# Side-chain changes in a minibinder against an XRE family regulator

The starting design is a 64-residue minibinder that sits against its target, an XRE family transcriptional regulator from Coriobacteriia, using two helices and the loop between them. Nobody has made or tested these binders: both the structures and the binding effects are predictions.

Target sequence: MRSMRSRVPEKSELAAQLKRYRYDAGLKGDEAGAVIGKKATTVYKYEAGTLWVSPGDLRALLNEYGVNMVTAFTEVGDPRAGGRKKDESALRWRKMRAYYDMMGPAKQRTLLDVARAMAEDF

Starting binder: SAERDEEVVYYVEVAIDYVENVDDPELKRQLAAILRGFVESASPDWSEESKKVIARGEAVAAEN

The two are predicted to dock like this:
Amino acid sequence: MRSMRSRVPEKSELAAQLKRYRYDAGLKGDEAGAVIGKKATTVYKYEAGTLWVSPGDLRALLNEYGVNMVTAFTEVGDPRAGGRKKDESALRWRKMRAYYDMMGPAKQRTLLDVARAMAEDF
Amino acid sequence: SAERDEEVVYYVEVAIDYVENVDDPELKRQLAAILRGFVESASPDWSEESKKVIARGEAVAAEN
Repeated sequence: MRSMRSRVPEKSELAAQLKRYRYDAGLKGDEAGAVIGKKATTVYKYEAGTLWVSPGDLRALLNEYGVNMVTAFTEVGDPRAGGRKKDESALRWRKMRAYYDMMGPAKQRTLLDVARAMAEDF
Repeated sequence: SAERDEEVVYYVEVAIDYVENVDDPELKRQLAAILRGFVESASPDWSEESKKVIARGEAVAAEN
């Protein structure tokens, strides 16, 4: 194996990874479906690889699962990738970070200002 | 794998969407690098429709 070239993931690899991320997040199919305005059966089709997840749905699901896209592309196709942690506190932190990473500096500062105000409980 | 044009085109479209919807410049650069990797998997033998998507991916990556 030459191993120097990144491979494009197969549809089945992405599908399997989405299922692992949902499971790690502790979300049921209907809860994940609600995030994207679709039924649980649509989520299951994405996870079975019988339906391509749209780019927008993928982004929304990964944000809800607390996974940024760079991490997801690194992990797709790796059977050891991801954790099975179902800790609500850990999930909330991962979700916060995923949304934060999508923001520009101005929005990030605003979020930090709000967080500081809440933590100081004025 | 037997047929890869559908998969490569899909991942190029996904990566374009991410680059265009992320505001953080460093994350944009990382996503653009991933996009370039997918574009490099393309074949000139694919349909004109697929090559159009690949060309757009090239343009988006070059901007970042």

Helix 1 runs from the target's Val8 and Trp52 across Pro55 to Arg59. The binder's loop meets the target backbone around Met102, and helix 2 covers the target's Met69, Val70 and Phe73.

## Round 1: Y10W

Binder Tyr10, in helix 1, rests against target Leu14, Trp52 and Val53 and hydrogen-bonds to the Val53 backbone. The Y10W variant is predicted to bind worse.

Tryptophan keeps those contacts and reaches target Leu58, but binder Glu6 and Glu7 lose hold of Trp52. The larger ring may disturb its neighbours.

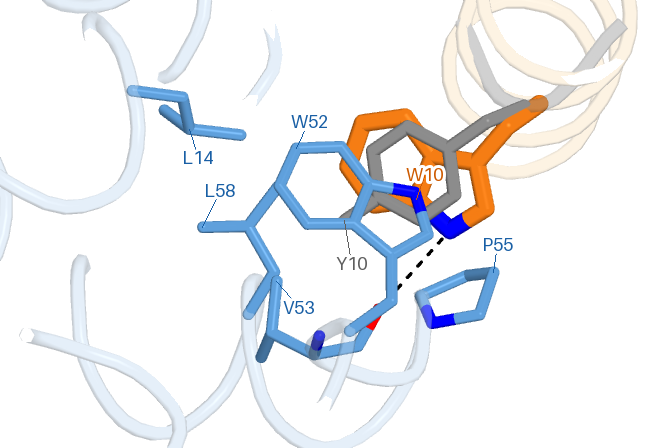
Y10W, with the old side chain gray, the new one orange, and target residues including Trp52, Val53 and Leu58 blue. The close-ups each come from a single predicted structure, whose polar contacts are dashed; some don't hold up in repeat predictions, and the text doesn't count them.

## Round 2: E7F/V8I

In helix 1, Glu7 touches target Glu10 and Trp52 and hydrogen-bonds to the Lys11 backbone, while binder Val8 meets the target's own Val8. The computed binding call for E7F/V8I is a loss.

Both positions keep their packing partners, and the Lys11 bond disappears. Added bulk could be responsible, though the two changes can't be separated here.

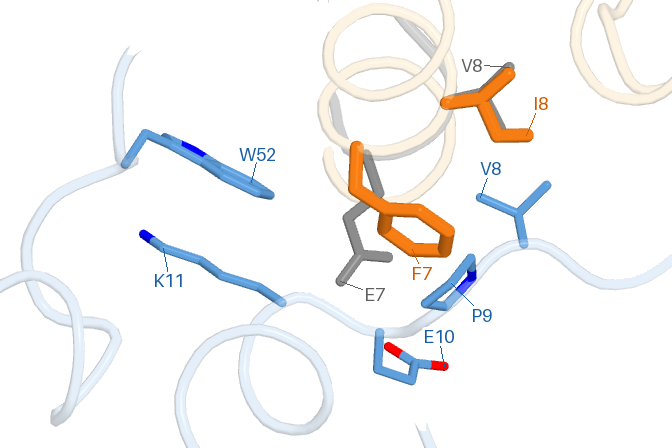
E7F/V8I beside target Val8, Glu10, Lys11 and Trp52.

## Round 3: E7W

This time binder Glu7 changes alone, next to target Glu10, Lys11 and Trp52. Following E7W, the modelled complex shows impaired binding.

Tryptophan lies against all of them but makes no backbone hydrogen bond. A large aromatic probably fits poorly beside this charged stretch of the target.

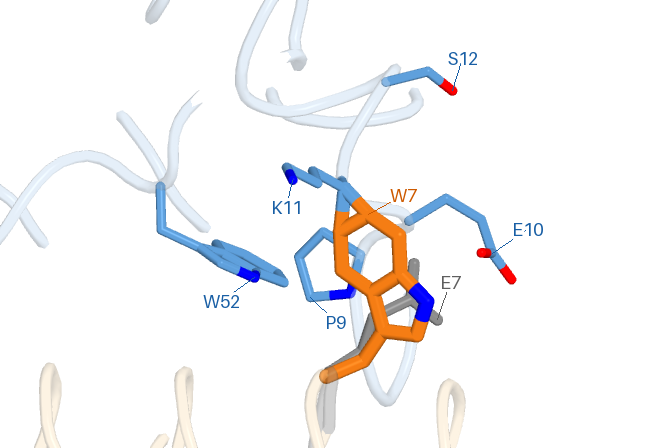
E7W with target Glu10, Lys11 and Trp52.

## Round 4: F38Y

Let's talk about F38Y, in helix 2, where Phe38 contacts target Val8, Pro9 and Phe73. It leaves predicted binding about the same.

Tyrosine holds on to Val8 and Pro9 but loses Phe73, and its hydroxyl finds no evident partner. The change isn't kept.

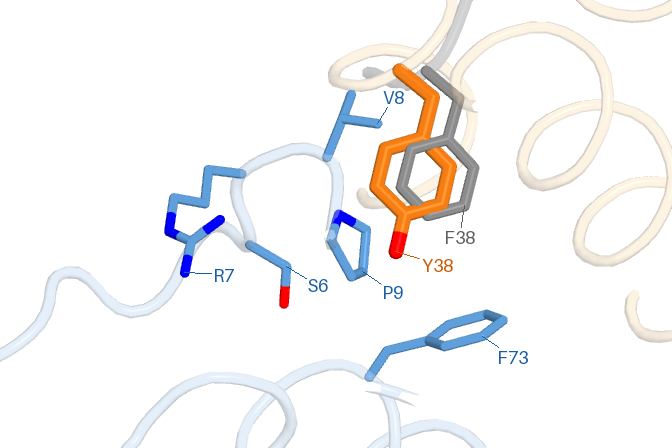
F38Y near target Val8, Pro9 and Phe73.

## Round 5: V14I/D17P

On helix 1, Val14 sits against target Pro55, Leu58 and Phe73, and Asp17 touches Pro55 and forms a salt bridge with Arg59. For V14I/D17P, the prediction is weakened binding relative to the running best.

Ile14 keeps the same partners, but Pro17 makes no stable contact, and binder Asn21 also leaves Arg59. Losing the salt bridge and putting proline in a helix may outweigh the contacts gained elsewhere, although isoleucine could contribute too.

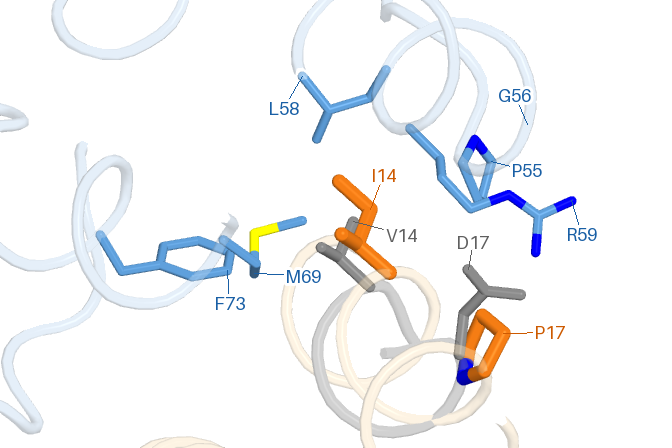
V14I/D17P facing target Pro55, Leu58, Arg59 and Phe73.

## Round 6: Y10F

This removes the hydroxyl from binder Tyr10, the residue bonded to the target's Val53 backbone. The Y10F variant is expected to bind worse.

The ring still touches target Leu14, Trp52 and Val53, but the hydrogen bond is gone, suggesting that packing alone is not enough here.

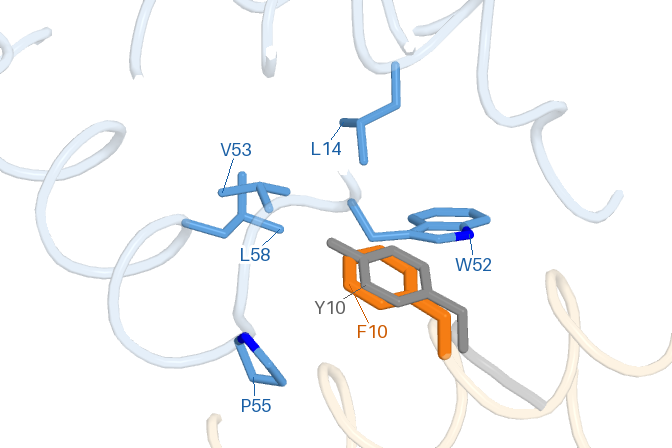
Y10F against target Leu14, Trp52 and Val53.

## Round 7: D23E

Asp23, in the binder's loop, pairs backbone to backbone with target Met102 and touches Met103 and Gly104. The predicted binding call for D23E is essentially no change.

Glutamate keeps the pairing, bonds to the Gly104 backbone and forms a salt bridge with target Lys107. The cost of ordering and desolvating a longer charged side chain may cancel the benefit. Asp23 stays.

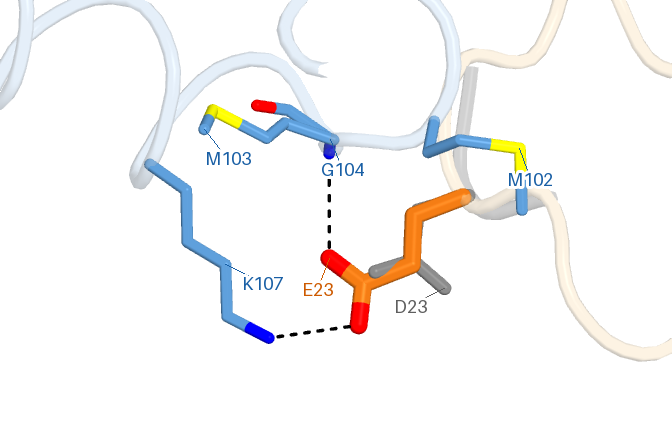
D23E alongside target Met102, Gly104 and Lys107.

## Round 8: L27F

Leu27, in helix 2, leans on target Asp101. Following L27F, the complex shows roughly unchanged computed binding.

Phenylalanine also meets Asp101. The binder's loop picks up target Pro105 and Gln108 while helix 1 loses contacts with Leu14 and Leu58, which looks like an even trade. Leu27 stays.

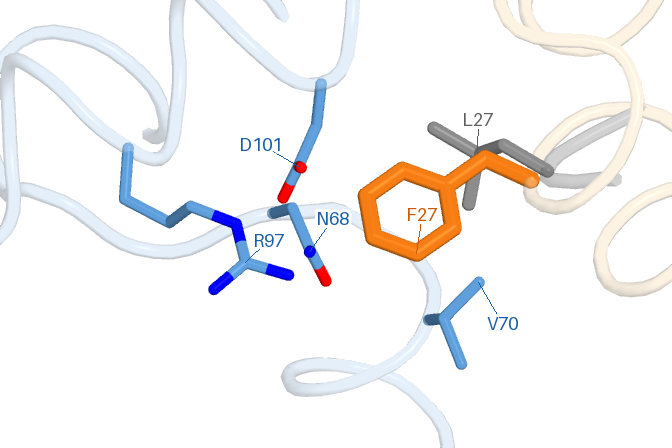
L27F near target Val70, Arg97 and Asp101.

## Round 9: R4E/Y10S

Consider R4E/Y10S, both in helix 1. Arg4 touches target Val8 and bonds to its backbone, and Tyr10 occupies the site by target Trp52 and Val53. The pair badly hurts predicted binding.

No reliable bound arrangement emerges, so there are no new contacts to interpret. Removing the tyrosine ring is a plausible cause, but the charge reversal may matter as well.

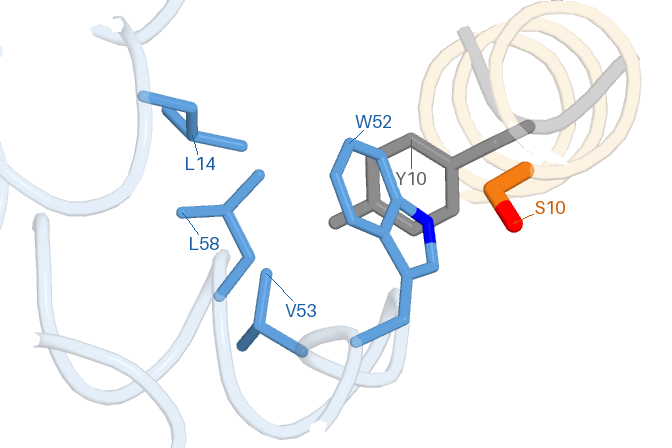
Y10S with target Leu14, Trp52, Val53 and Leu58.

## Round 10: Y10A

Here binder Tyr10 alone is cut back, removing the ring that meets target Leu14, Trp52 and Val53. The Y10A variant is modelled as binding worse.

Alanine reaches only Trp52, and binder Glu6 loses its own contacts with that residue. Tyrosine seems both to fill this site and to support the interactions next to it.

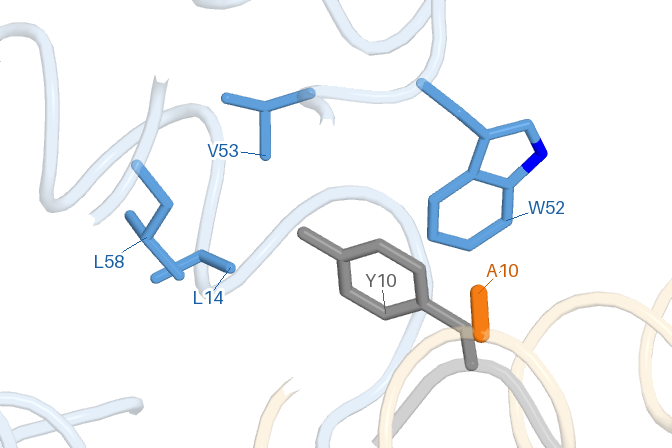
Y10A beside target Leu14, Trp52 and Val53.

## Round 11: D24I

Asp24, in the binder's loop, only grazes the target from Asp101 to Gly104. The computed call for D24I is a loss of binding.

Isoleucine settles against Asp101. A branched hydrocarbon is probably a poor match for a carboxylate and the polar backbone around it.

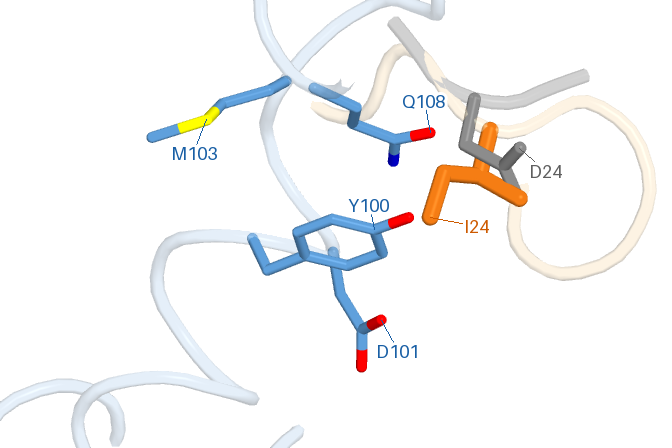
D24I near target Asp101, Met103 and Gln108.

## Round 12: D17N/I34P

Binder Asp17 touches target Pro55 and pairs with Arg59, while Ile34, in helix 2, covers target Val70 and Phe73. Following D17N/I34P, predicted binding is about the same.

Asn17 replaces the salt bridge with a hydrogen bond, Pro34 retains only Phe73, and binder Tyr11 loses Phe73. The contacts don't explain why this is tolerated. The starting design remains the running best.

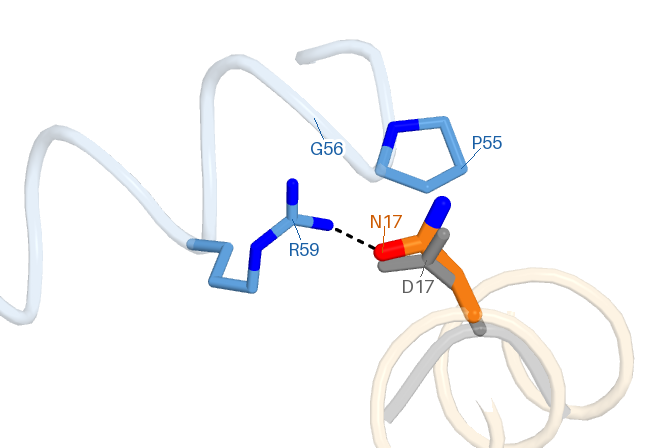
D17N with target Pro55, Gly56 and Arg59.

## Round 13: Y18F

Let's look at Y18F, in helix 1, where Tyr18 lies against target Arg59 and Met69. It greatly helps predicted binding and becomes the running best.

Phenylalanine keeps those partners and adds target Leu58, Leu62 and Phe73. Binder Val22 also gains Met69, and Leu31 gains Phe73. Burying an unpaired hydroxyl is costly, so removing it likely lets the ring sink into this hydrophobic pocket.

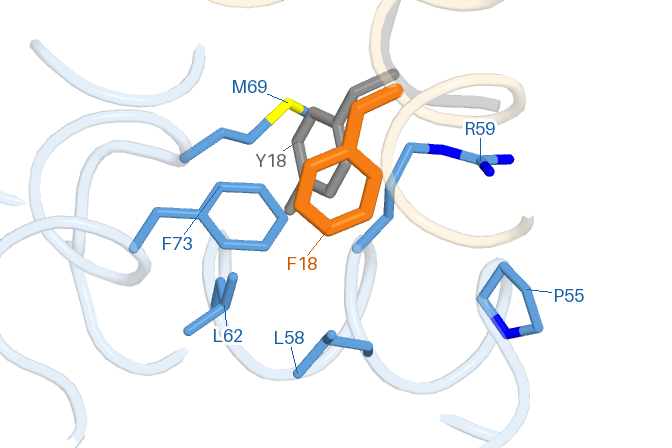
Y18F among target Leu58, Arg59, Leu62, Met69 and Phe73.

## Round 14: V14W/D17E

With Y18F in place, binder Val14 touches target Pro55 and Phe73, and Asp17 still meets Pro55 and Arg59. For V14W/D17E, expected binding is sharply weakened relative to the running best.

Trp14 adds target Leu58 and Glu17 preserves the salt bridge, so the contacts offer little explanation. Tryptophan may crowd the pocket beside binder Phe18, but neither change is tried alone.

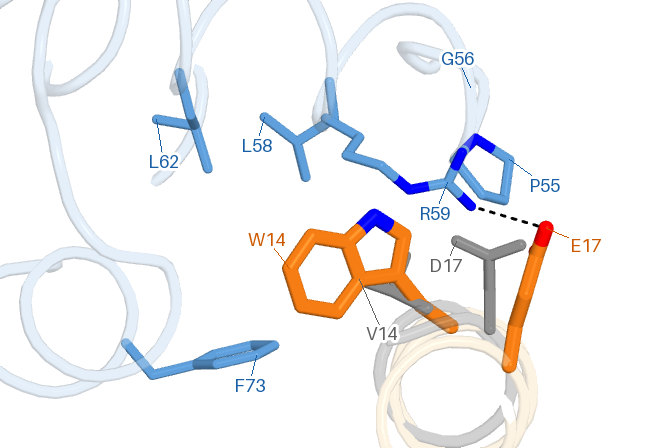
V14W/D17E facing target Pro55, Leu58, Arg59 and Phe73.

## Round 15: E7A

This trims binder Glu7, which contacts target Glu10, Trp52 and the Lys11 backbone. The E7A variant is predicted to bind better and is carried forward with Y18F.

Alanine touches only Trp52. Nearby, binder Tyr11 gains a bond to the target's Pro9 backbone while leaving Leu14, and binder Arg4 releases target Val8. The Lys11 bond thus appears dispensable. Alanine may remove repulsion from Glu10 without adding the bulk of an aromatic.

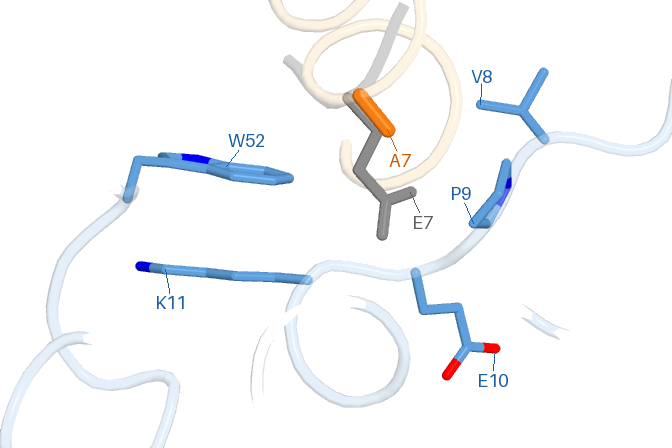
E7A beside target Pro9, Glu10, Lys11 and Trp52.

## Round 16: E13Q

Glu13, on helix 1, just brushes target Pro55. The modelled binding call for E13Q is no real change.

Glutamine is equally peripheral, so the charge here probably matters little. Glu13 stays.

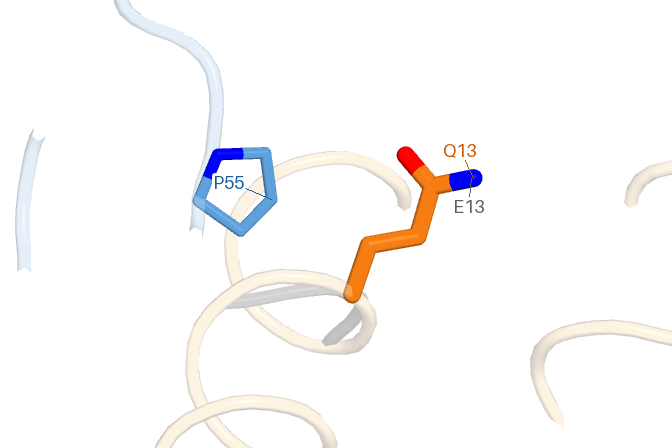
E13Q near target Pro55.

## Round 17: D24N/E40A

In the running best, loop residue Asp24 makes backbone hydrogen bonds with target Asp101 and Met103 and bonds to Gln108, but it also presses close to Asp101's negative charge. Glu40, in helix 2, has no lasting target contact. Following D24N/E40A, the complex shows improved predicted binding, and both changes are kept.

Asn24 touches target Asp101 and Met102 and hydrogen-bonds to the backbone of each, while Ala40 stays off the interface. A neutral amide plausibly relieves repulsion while remaining polar, unlike isoleucine. E40A also removes negative charge, however, so the gain belongs to the pair.

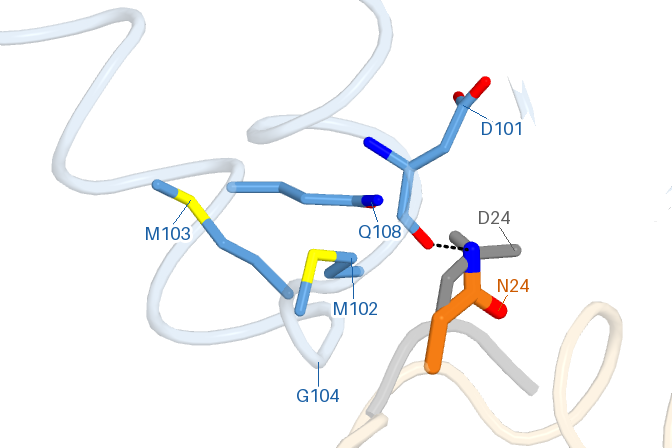
D24N with target Asp101, Met102, Met103 and Gln108.

## The resulting design: E7A/Y18F/D24N/E40A

The best design overall is predicted to bind far better than the start, with a confidently modelled interface.

Final binder: SAERDEAVVYYVEVAIDFVENVDNPELKRQLAAILRGFVASASPDWSEESKKVIARGEAVAAEN

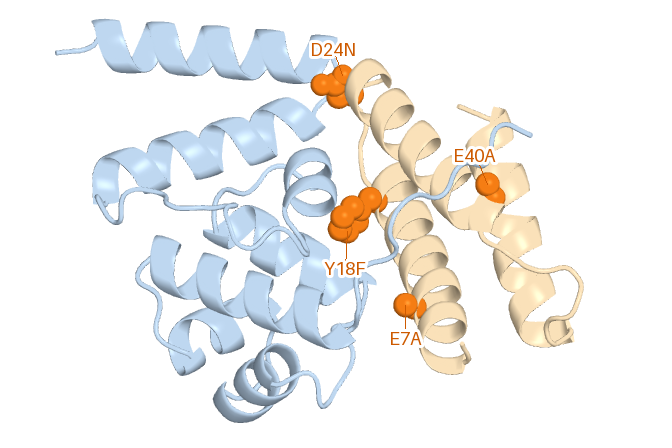
The final complex, with the target pale blue, the binder pale orange, and the E7A/Y18F/D24N/E40A side chains as orange spheres.

## What this target wants from a binder

The predictions favor two different aromatics on helix 1. Binder position 10 does best with tyrosine, which packs by target Trp52 and bonds to the Val53 backbone. Position 18 prefers phenylalanine, for the pocket lined by target Leu58, Leu62, Met69 and Phe73.

Around them, the favored binder keeps Tyr11 by target Pro9, a compact Val14, and a polar partner for target Arg59 at position 17. Its Leu31, Ile34 and Phe38 supply the hydrophobic face of helix 2. Position 7 is best small and neutral, and the loop pairs with the target's Met102 backbone, with Asn24 favored at least in combination with Ala40.

The predictions argue against replacing binder Tyr10, placing aromatics at position 7 or putting isoleucine at 24. More tentatively, they discourage extra bulk at 14, proline at 17, and acidic side chains right beside the target's Glu10 or Asp101.